The starting design was an 82-residue minibinder that laid two helices against its target, a four-helix bundle protein from Thiotrichaceae. All structures and effects on binding described here come from computation, not from experiment.

Target sequence: MNKKESAPSVPRAVQDCRELLLWMIPHLDKLPRNRRFTLGEKLENRLLIILESLVTAAYAPNKRTFLFLANRDLEVCRHLWRLCYDFRAIPLNSYQHGGKLTSRLFFL

Starting design: NPAAPVLAMLYPLGKAIIEWLLELGEEDDDDDPEEFERELEYMERTLARGMAEDAEYLAEAAAAEDDDDDDDDDDDDDDDEQ

This is the structural model for those sequences.
Amino acid sequence: MNKKESAPSVPRAVQDCRELLLWMIPHLDKLPRNRRFTLGEKLENRLLIILESLVTAAYAPNKRTFLFLANRDLEVCRHLWRLCYDFRAIPLNSYQHGGKLTSRLFFL
Amino acid sequence: NPAAPVLAMLYPLGKAIIEWLLELGEEDDDDDPEEFERELEYMERTLARGMAEDAEYLAEAAAAEDDDDDDDDDDDDDDDEQ
Repeated sequence: MNKKESAPSVPRAVQDCRELLLWMIPHLDKLPRNRRFTLGEKLENRLLIILESLVTAAYAPNKRTFLFLANRDLEVCRHLWRLCYDFRAIPLNSYQHGGKLTSRLFFL
Repeated sequence: NPAAPVLAMLYPLGKAIIEWLLELGEEDDDDDPEEFERELEYMERTLARGMAEDAEYLAEAAAAEDDDDDDDDDDDDDDDEQ
């Protein structure tokens, strides 16, 4: 374990979900007001539910149900994010560059 | 992780969930392992389909924006303001 890259004990999916939230919520805060309180709020709430399901799966003995629910909610998030672009509430580069922007913010 | 794919955080999360389920499939005391395998296969197919659909949609959106922005291509041209 003492290789320097010793991974945190948190499952990869929980880490990825946290990173997604850290990137997504500031972008949702930039939505026009009416979209923020409809599409933005629904997307944020779904992501938080995903995080709850993944954290619950980390501690529960029967993890499958929570992981299947997280996956279903993630599909909903994908469609909601695309709708944000469809209504032009986010620009194309935000739609396509989510992971890159997050990496830049945390590693620069 | 600058190499993360472009739509980009959603797909790695989906892959991480699937990988977690694959690890469980080997350790679980499942009553119906065939149902688990069917659901997992459905999840994998759904992720791959979503990635392909989003990539196609993104390519169409990028192409449409390039048509509107041909003046960028033309140029700046002109002035070399950059």

The binder's first helix supplied a long hydrophobic face. Its Met9, Leu10, Leu13 and Ile17 covered a stretch of the target that included Leu20, Trp23, Leu54 and Leu74, while its Trp20 lay against target Pro11, Ala13, Ala57, Ala58 and Leu67. In the following loop, Asp28 and Asp30 formed salt bridges with target Arg64. The second helix placed Phe36, Glu39 and Met43 against target Phe68, Glu53 and Asp54 against target Arg78, and Tyr57 against target Arg82 and Tyr85. Each mutant was made from, and compared with, the best design at that point, called the parent.

## Mutant 1: G50N

G50N was expected to enhance affinity. Gly50, in the binder's second helix, had only grazed target Arg78, whereas the asparagine packed against that arginine and hydrogen-bonded to it. An amide oxygen is a good acceptor for a guanidinium group, so the gain probably came from placing a polar partner where there had been no side chain. Elsewhere, binder Glu19 gained a salt bridge with target Arg12, and binder Thr46 lost contact with target Glu75. This mutant became the parent.

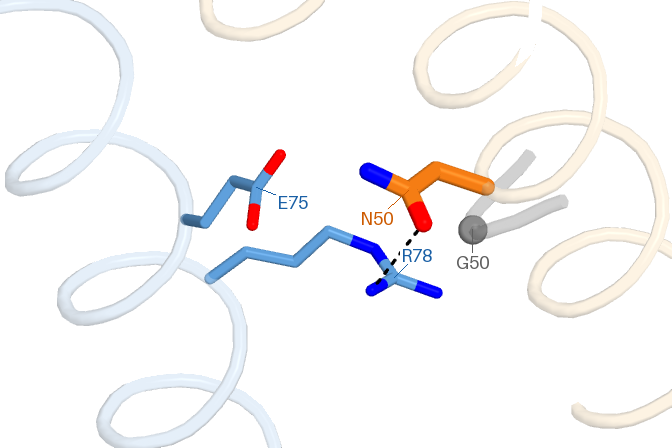
G50N is shown beside target Glu75 and Arg78, with old side chains in gray, new ones in orange and target residues in blue throughout the close-ups. Here and below, any dashes link polar atoms that lie close in one sampled model; only those that persist from model to model count as bonds in the text.

## Mutant 2: A3V/L13F/D28N

Predicted affinity fell sharply with A3V/L13F/D28N. The complex could not be modelled with confidence, so only the parent's contacts offered clues. Binder Ala3 had made no stable contact, Leu13 had sat against target Ala13, Asp16, Cys17 and Leu74, and Asp28 had paired with target Arg64. Removing the aspartate's charge or crowding the site around Leu13 could each have been costly, but this mutant could not separate the causes. The parent was retained.

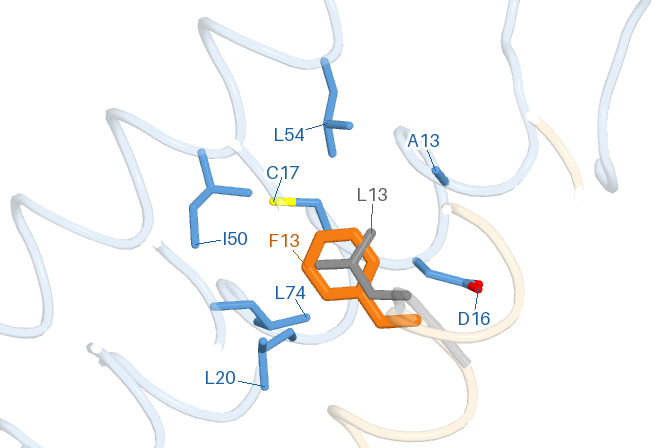
L13F is shown with target Ala13, Asp16, Cys17, Leu20, Ile50, Leu54 and Leu74.

## Mutant 3: L13M

L13M was predicted to be neutral. Like the leucine, the binder's methionine packed against target Asp16, Cys17 and Leu74, but it traded Ala13 for Leu20. Binder Val6 also reached target Leu20, while the salt bridge from binder Glu19 disappeared. One flexible hydrophobic side chain apparently filled this site about as well as another, and the mutation was not kept.

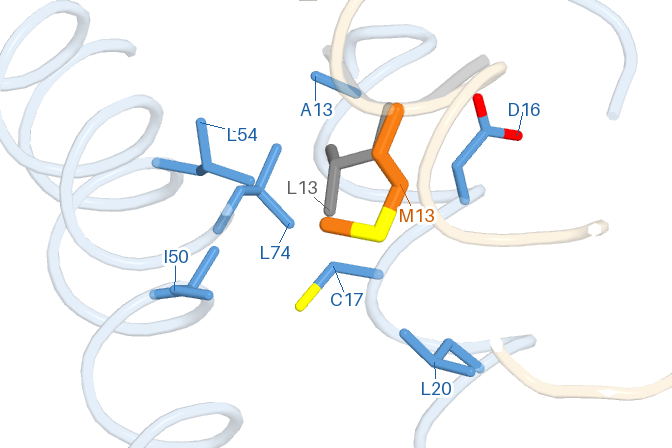
L13M is shown among target Ala13, Asp16, Cys17, Leu20, Ile50, Leu54 and Leu74.

## Mutant 4: V6A/E53R/D66F

The combination V6A/E53R/D66F left predicted affinity essentially unchanged. In the binder's first helix, the smaller Ala6 still touched target Trp23 and Trp81 but no longer Met24. In the second, Arg53 gave up the glutamate's salt bridge with target Arg78 and merely brushed target Arg82, while position 66 had no lasting contact as either residue. Binder Glu19 again lost its salt bridge. That a charge reversal beside two arginines was tolerated suggested that Glu53 was dispensable, perhaps because binder Asp54 served the same patch. The parent stayed in place.

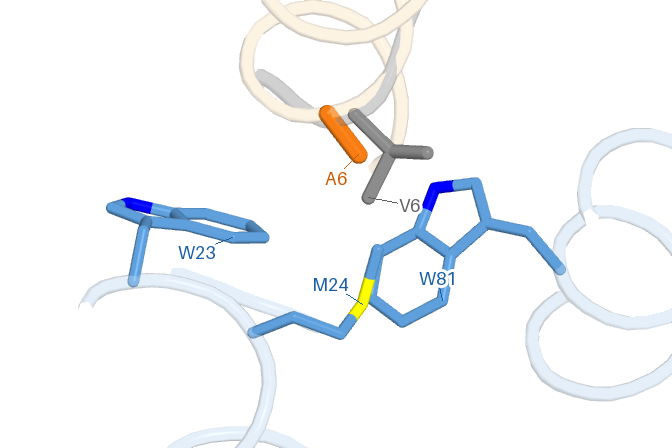
V6A is shown next to target Trp23, Met24 and Trp81.

## Mutant 5: P12H/L13F

P12H/L13F was predicted to bind about as well as the parent. Binder His12, like the proline, made only glancing contact with target Asp16. Phe13 kept the leucine's partners and extended to target Leu20, Ile50 and Leu54, but binder Ile17 lost Leu54, so the ring may partly have taken over its neighbor's packing. Since phenylalanine fitted here, L13F alone was an unlikely explanation for the result of mutant 2. Neither mutation was carried forward.

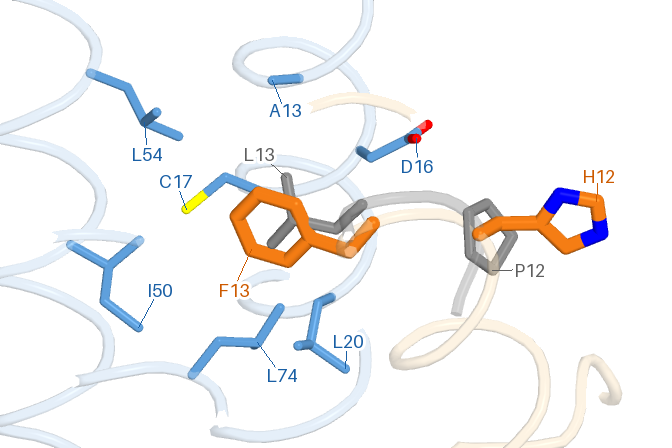
P12H and L13F are shown with target Ala13, Asp16, Cys17, Leu20, Ile50, Leu54 and Leu74.

## Mutant 6: P5L

With P5L, predicted affinity neither rose nor fell appreciably. Binder Pro5 had lightly touched target Trp23, and the leucine found no consistent partner. The binder shifted, its Tyr57 gaining a hydrogen bond to the backbone of target Arg82 and its Glu65 leaving target Leu92. The added hydrophobic bulk seemed to have nothing to pack against, and it was not retained.

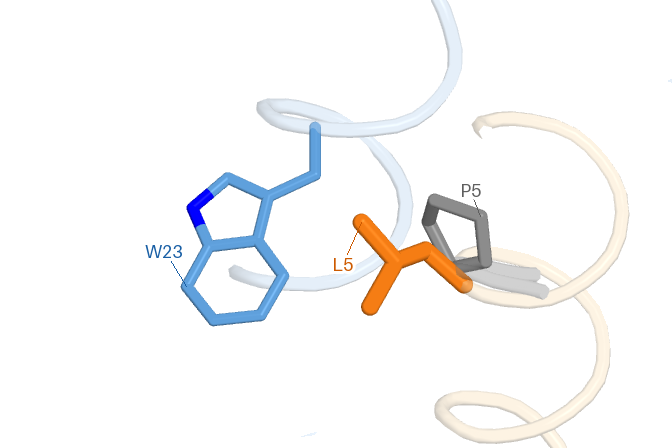
P5L is shown near target Trp23.

## Mutant 7: A62T

A62T was expected to have no real effect on affinity. Ala62, late in the binder's second helix, had no persistent contact, and the threonine only skimmed target Leu92. Such a marginal touch probably buried too little surface to matter, so the parent was unchanged.

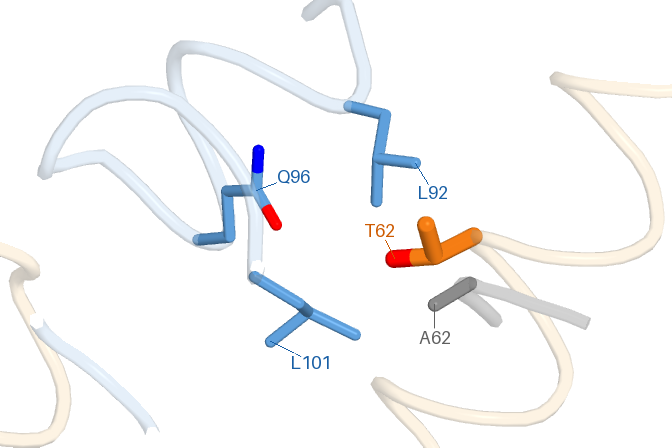
A62T is shown with target Leu92, Gln96 and Leu101.

## Mutant 8: N1L

The N-terminal mutation N1L was predicted to be neutral. Neither asparagine nor leucine at the start of the binder engaged the target steadily, consistent with a position outside the interface. It was set aside.

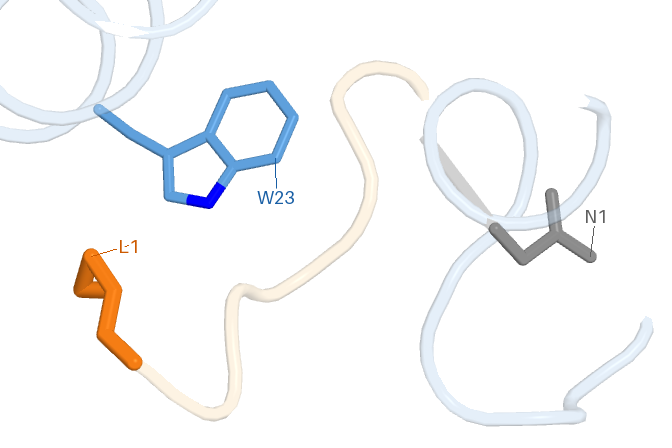
N1L is shown near target Trp23, with the old binder overlaid on the new pose.

## Mutant 9: P2A/V6G

For P2A/V6G, predicted affinity stayed near that of the parent. Binder Ala2 lost the proline's faint contact with target Trp23. Gly6 gave up the valine's packing against target Trp23, Met24 and Trp81 and only brushed the target segment from Tyr95 to Gly98, and the binder's Glu19 salt bridge was lost too. Together with mutant 4, this suggested that the side chain at position 6 contributed little despite its contacts. The mutations were not kept.

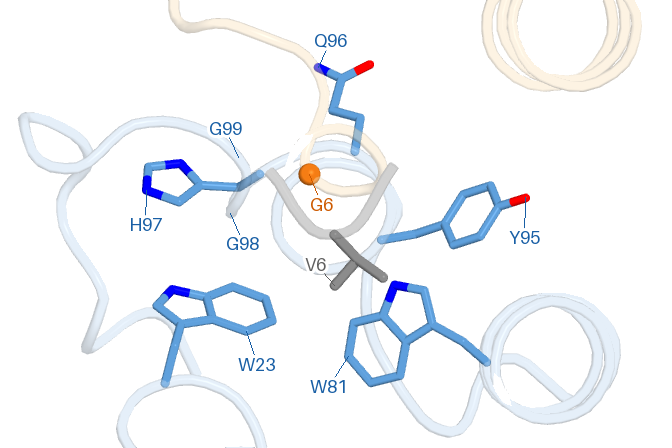
V6G is shown with target Trp23, Trp81 and the segment from Tyr95 to Gly99.

## Mutant 10: G14V/Y57W/D67Q

Predicted affinity increased with G14V/Y57W/D67Q. Binder Val14 lightly touched target Asn71 as well as Leu74, which the glycine had grazed. Trp57 preserved the tyrosine's packing against target Arg82 and Tyr85 but lost its hydrogen bond to target Asp86, and position 67 made no steady contact before or after. As the binder shifted, the backbone of its Gly25 gained a hydrogen bond to target Arg64, while its Ile17, Glu19 and Glu65 lost contacts with target Asn71, Arg12 and Leu92, respectively.

The broader indole may have covered the arginine and tyrosine better, and valine may have filled space left by glycine. The contacts did not settle the matter, however, and no mutation was tested alone. All three passed into the new parent.

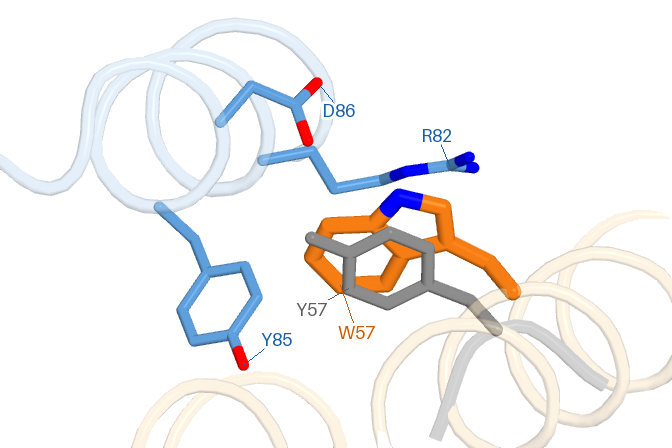
Y57W is shown beside target Arg82, Tyr85 and Asp86.

## Mutant 11: I17M/E26W/E53Y

I17M/E26W/E53Y was predicted to be deleterious. Binder Met17 kept target Leu54 and reached Ala70, Asn71 and Leu74, but lost the isoleucine's contact with Leu67. In the binder's loop, Trp26 touched target Arg64 no more firmly than the glutamate had, and in the second helix Tyr53 replaced the salt bridge to target Arg78 with weak contacts to Arg78 and Arg82. Removing two negative charges near target arginines may have hurt, as may a poorer fit at position 17. Loss of Glu53 had been tolerated in mutant 4, so it was doubtful as the sole cause. The parent was retained.

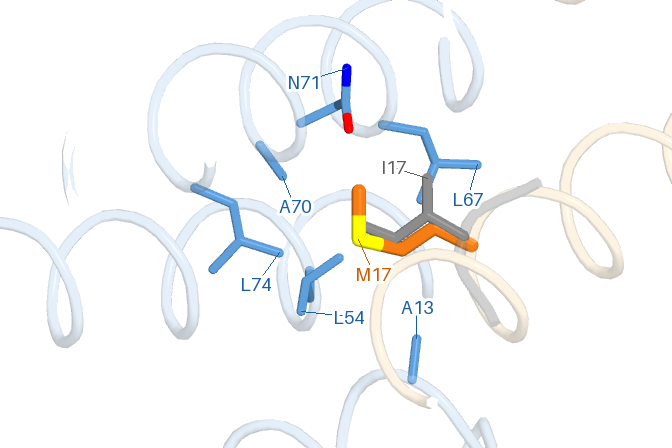
I17M is shown with target Ala13, Leu54, Leu67, Ala70, Asn71 and Leu74.

## Mutant 12: E26Q/L40K

The E26Q/L40K mutant was predicted to bind worse. Binder Glu26 and Leu40 had been in slight contact with target Arg64 and Phe68, respectively, and neither replacement held a contact. The backbone hydrogen bond from binder Gly25 to target Arg64 also vanished. Both mutations made the binder less negative near that arginine, and the lysine may also have disturbed the packing between the binder's helices. Either could have contributed, and neither was kept.

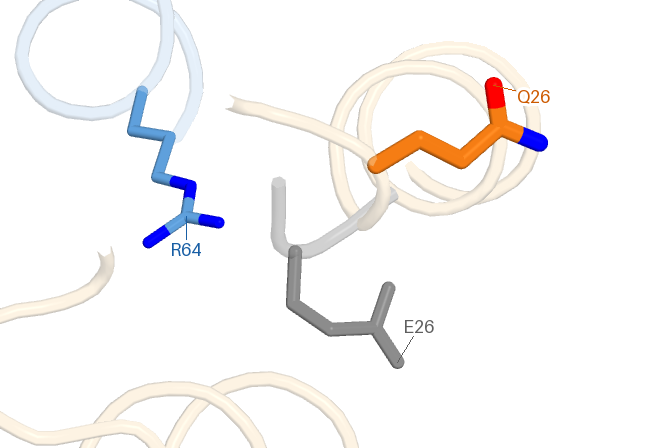
E26Q is shown near target Arg64.

## Mutant 13: E65T

E65T made no appreciable difference to predicted affinity. Binder Glu65 had left target Leu92 when the current parent arose, and threonine formed no stable contact either. Removing a charge here seemed harmless, presumably because it had no partner. The parent remained as it was.

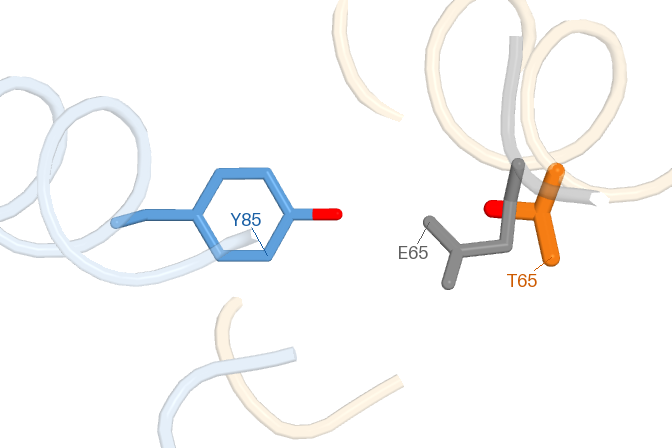
E65T is shown with target Tyr85.

## Mutant 14: P2A

Tested alone, P2A was expected to leave affinity about the same. Binder Pro2 had by now been grazing target Trp81 and Tyr85. In a shifted pose, the alanine packed against target His27 and Trp81 and made a backbone hydrogen bond to Trp81. Binder Glu65 regained target Leu92, while binder Ala3 lost target Tyr85. The N-terminus seemed able to settle in several comparable ways, and the mutation was not adopted.

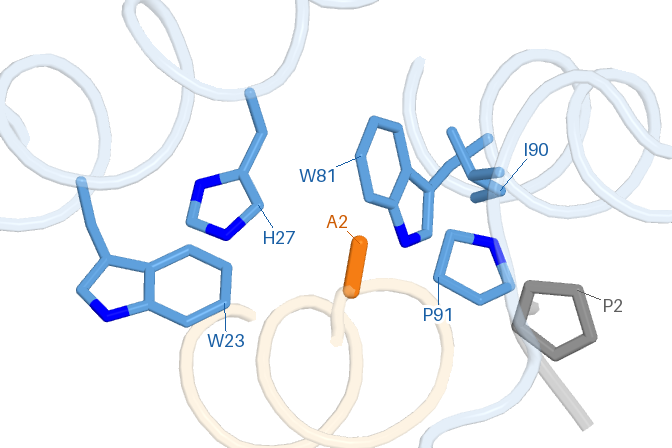
P2A is shown with target Trp23, His27, Trp81, Ile90 and Pro91, with the old binder overlaid on the new pose.

## Mutant 15: L21F

L21F was predicted to be neutral. At the end of the binder's first helix, the phenylalanine kept the leucine's contacts with target Arg64 and Leu67 but lost Phe68. Binder Leu24 and Tyr42 picked up target Arg64 and Phe68, respectively, while binder Phe36 left Phe68 and the Gly25 hydrogen bond broke. The larger ring appeared to rearrange the packing without improving it. The result also suggested that losing the Gly25 bond did not by itself explain mutant 12. Leu21 was retained.

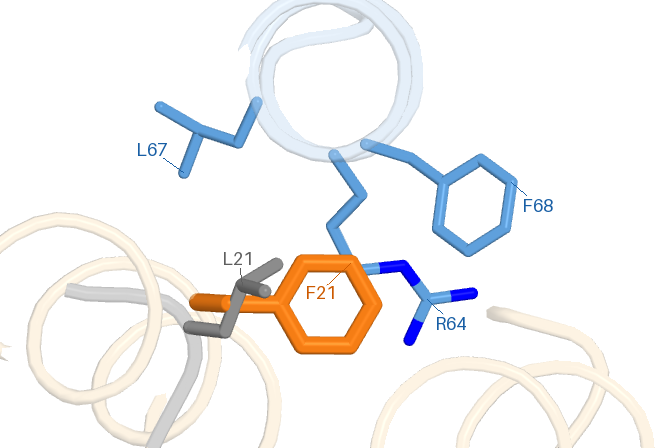
L21F is shown beside target Arg64, Leu67 and Phe68.

## Mutant 16: P12R/E39Q

P12R/E39Q was expected to enhance affinity. Where binder Pro12 had hardly reached target Asp16, the arginine packed against it and formed salt bridges with both Asp16 and Glu19 of the target. Binder Gln39 rested on target Phe68 as the glutamate had, and binder Val6 lost target Met24. A long, positive side chain suits this acidic patch, which might explain why the shorter, largely uncharged histidine of mutant 5 brought no evident gain. The salt bridges were the likeliest source of the improvement, although a contribution from E39Q could not be excluded. Both mutations were kept.

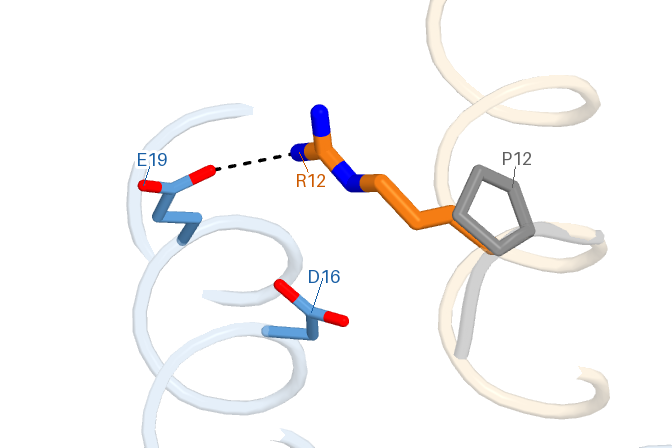
P12R is shown with target Asp16 and Glu19.

## The final design

The best design overall was mutant 16, which carried P12R/G14V/E39Q/G50N/Y57W/D67Q relative to the start. It was predicted to bind much better than the starting design, and its interface was modelled with confidence.

Final design: NPAAPVLAMLYRLVKAIIEWLLELGEEDDDDDPEEFERQLEYMERTLARNMAEDAEWLAEAAAAEDQDDDDDDDDDDDDDEQ

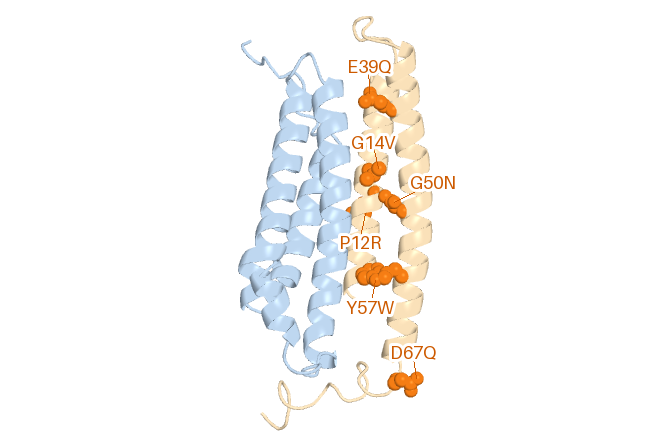
The whole final complex is shown with the target in pale blue, the binder in pale orange and the side chains that differ from the start as orange spheres.

## What the target wants from a binder

The predictions favored a hydrophobic first helix, with binder Met9, Leu10, Leu13, Ile17, Trp20 and Leu21 covering the target surface around Leu20, Leu54, Leu67 and Leu74. Phenylalanine at position 13 or 21, or methionine at 13, was tolerated without gain. On the second helix, binder Phe36 and Met43 covered target Phe68, and an aromatic residue at position 57 lay against target Arg82 and Tyr85. The best design had tryptophan there and valine at position 14, which arrived together.

Around this core, the predictions favored polar side chains matched to the target's charges. Binder Asn50, the only mutation that improved predicted affinity on its own, hydrogen-bonded to target Arg78 and, in the final model, Glu75. Binder Arg12 paired with target Asp16 and Glu19, Asp54 with target Arg78 and Arg82, and Asp28 with target Arg64.

The main thing to avoid appeared to be stripping negative charge from the binder's loop near target Arg64. Every mutant that replaced Glu26 or Asp28 was predicted to bind worse, though each carried other mutations too. Changes at binder positions 1, 2, 5, 6, 62 and 65 offered little, and extra contacts alone did not reliably raise predicted affinity.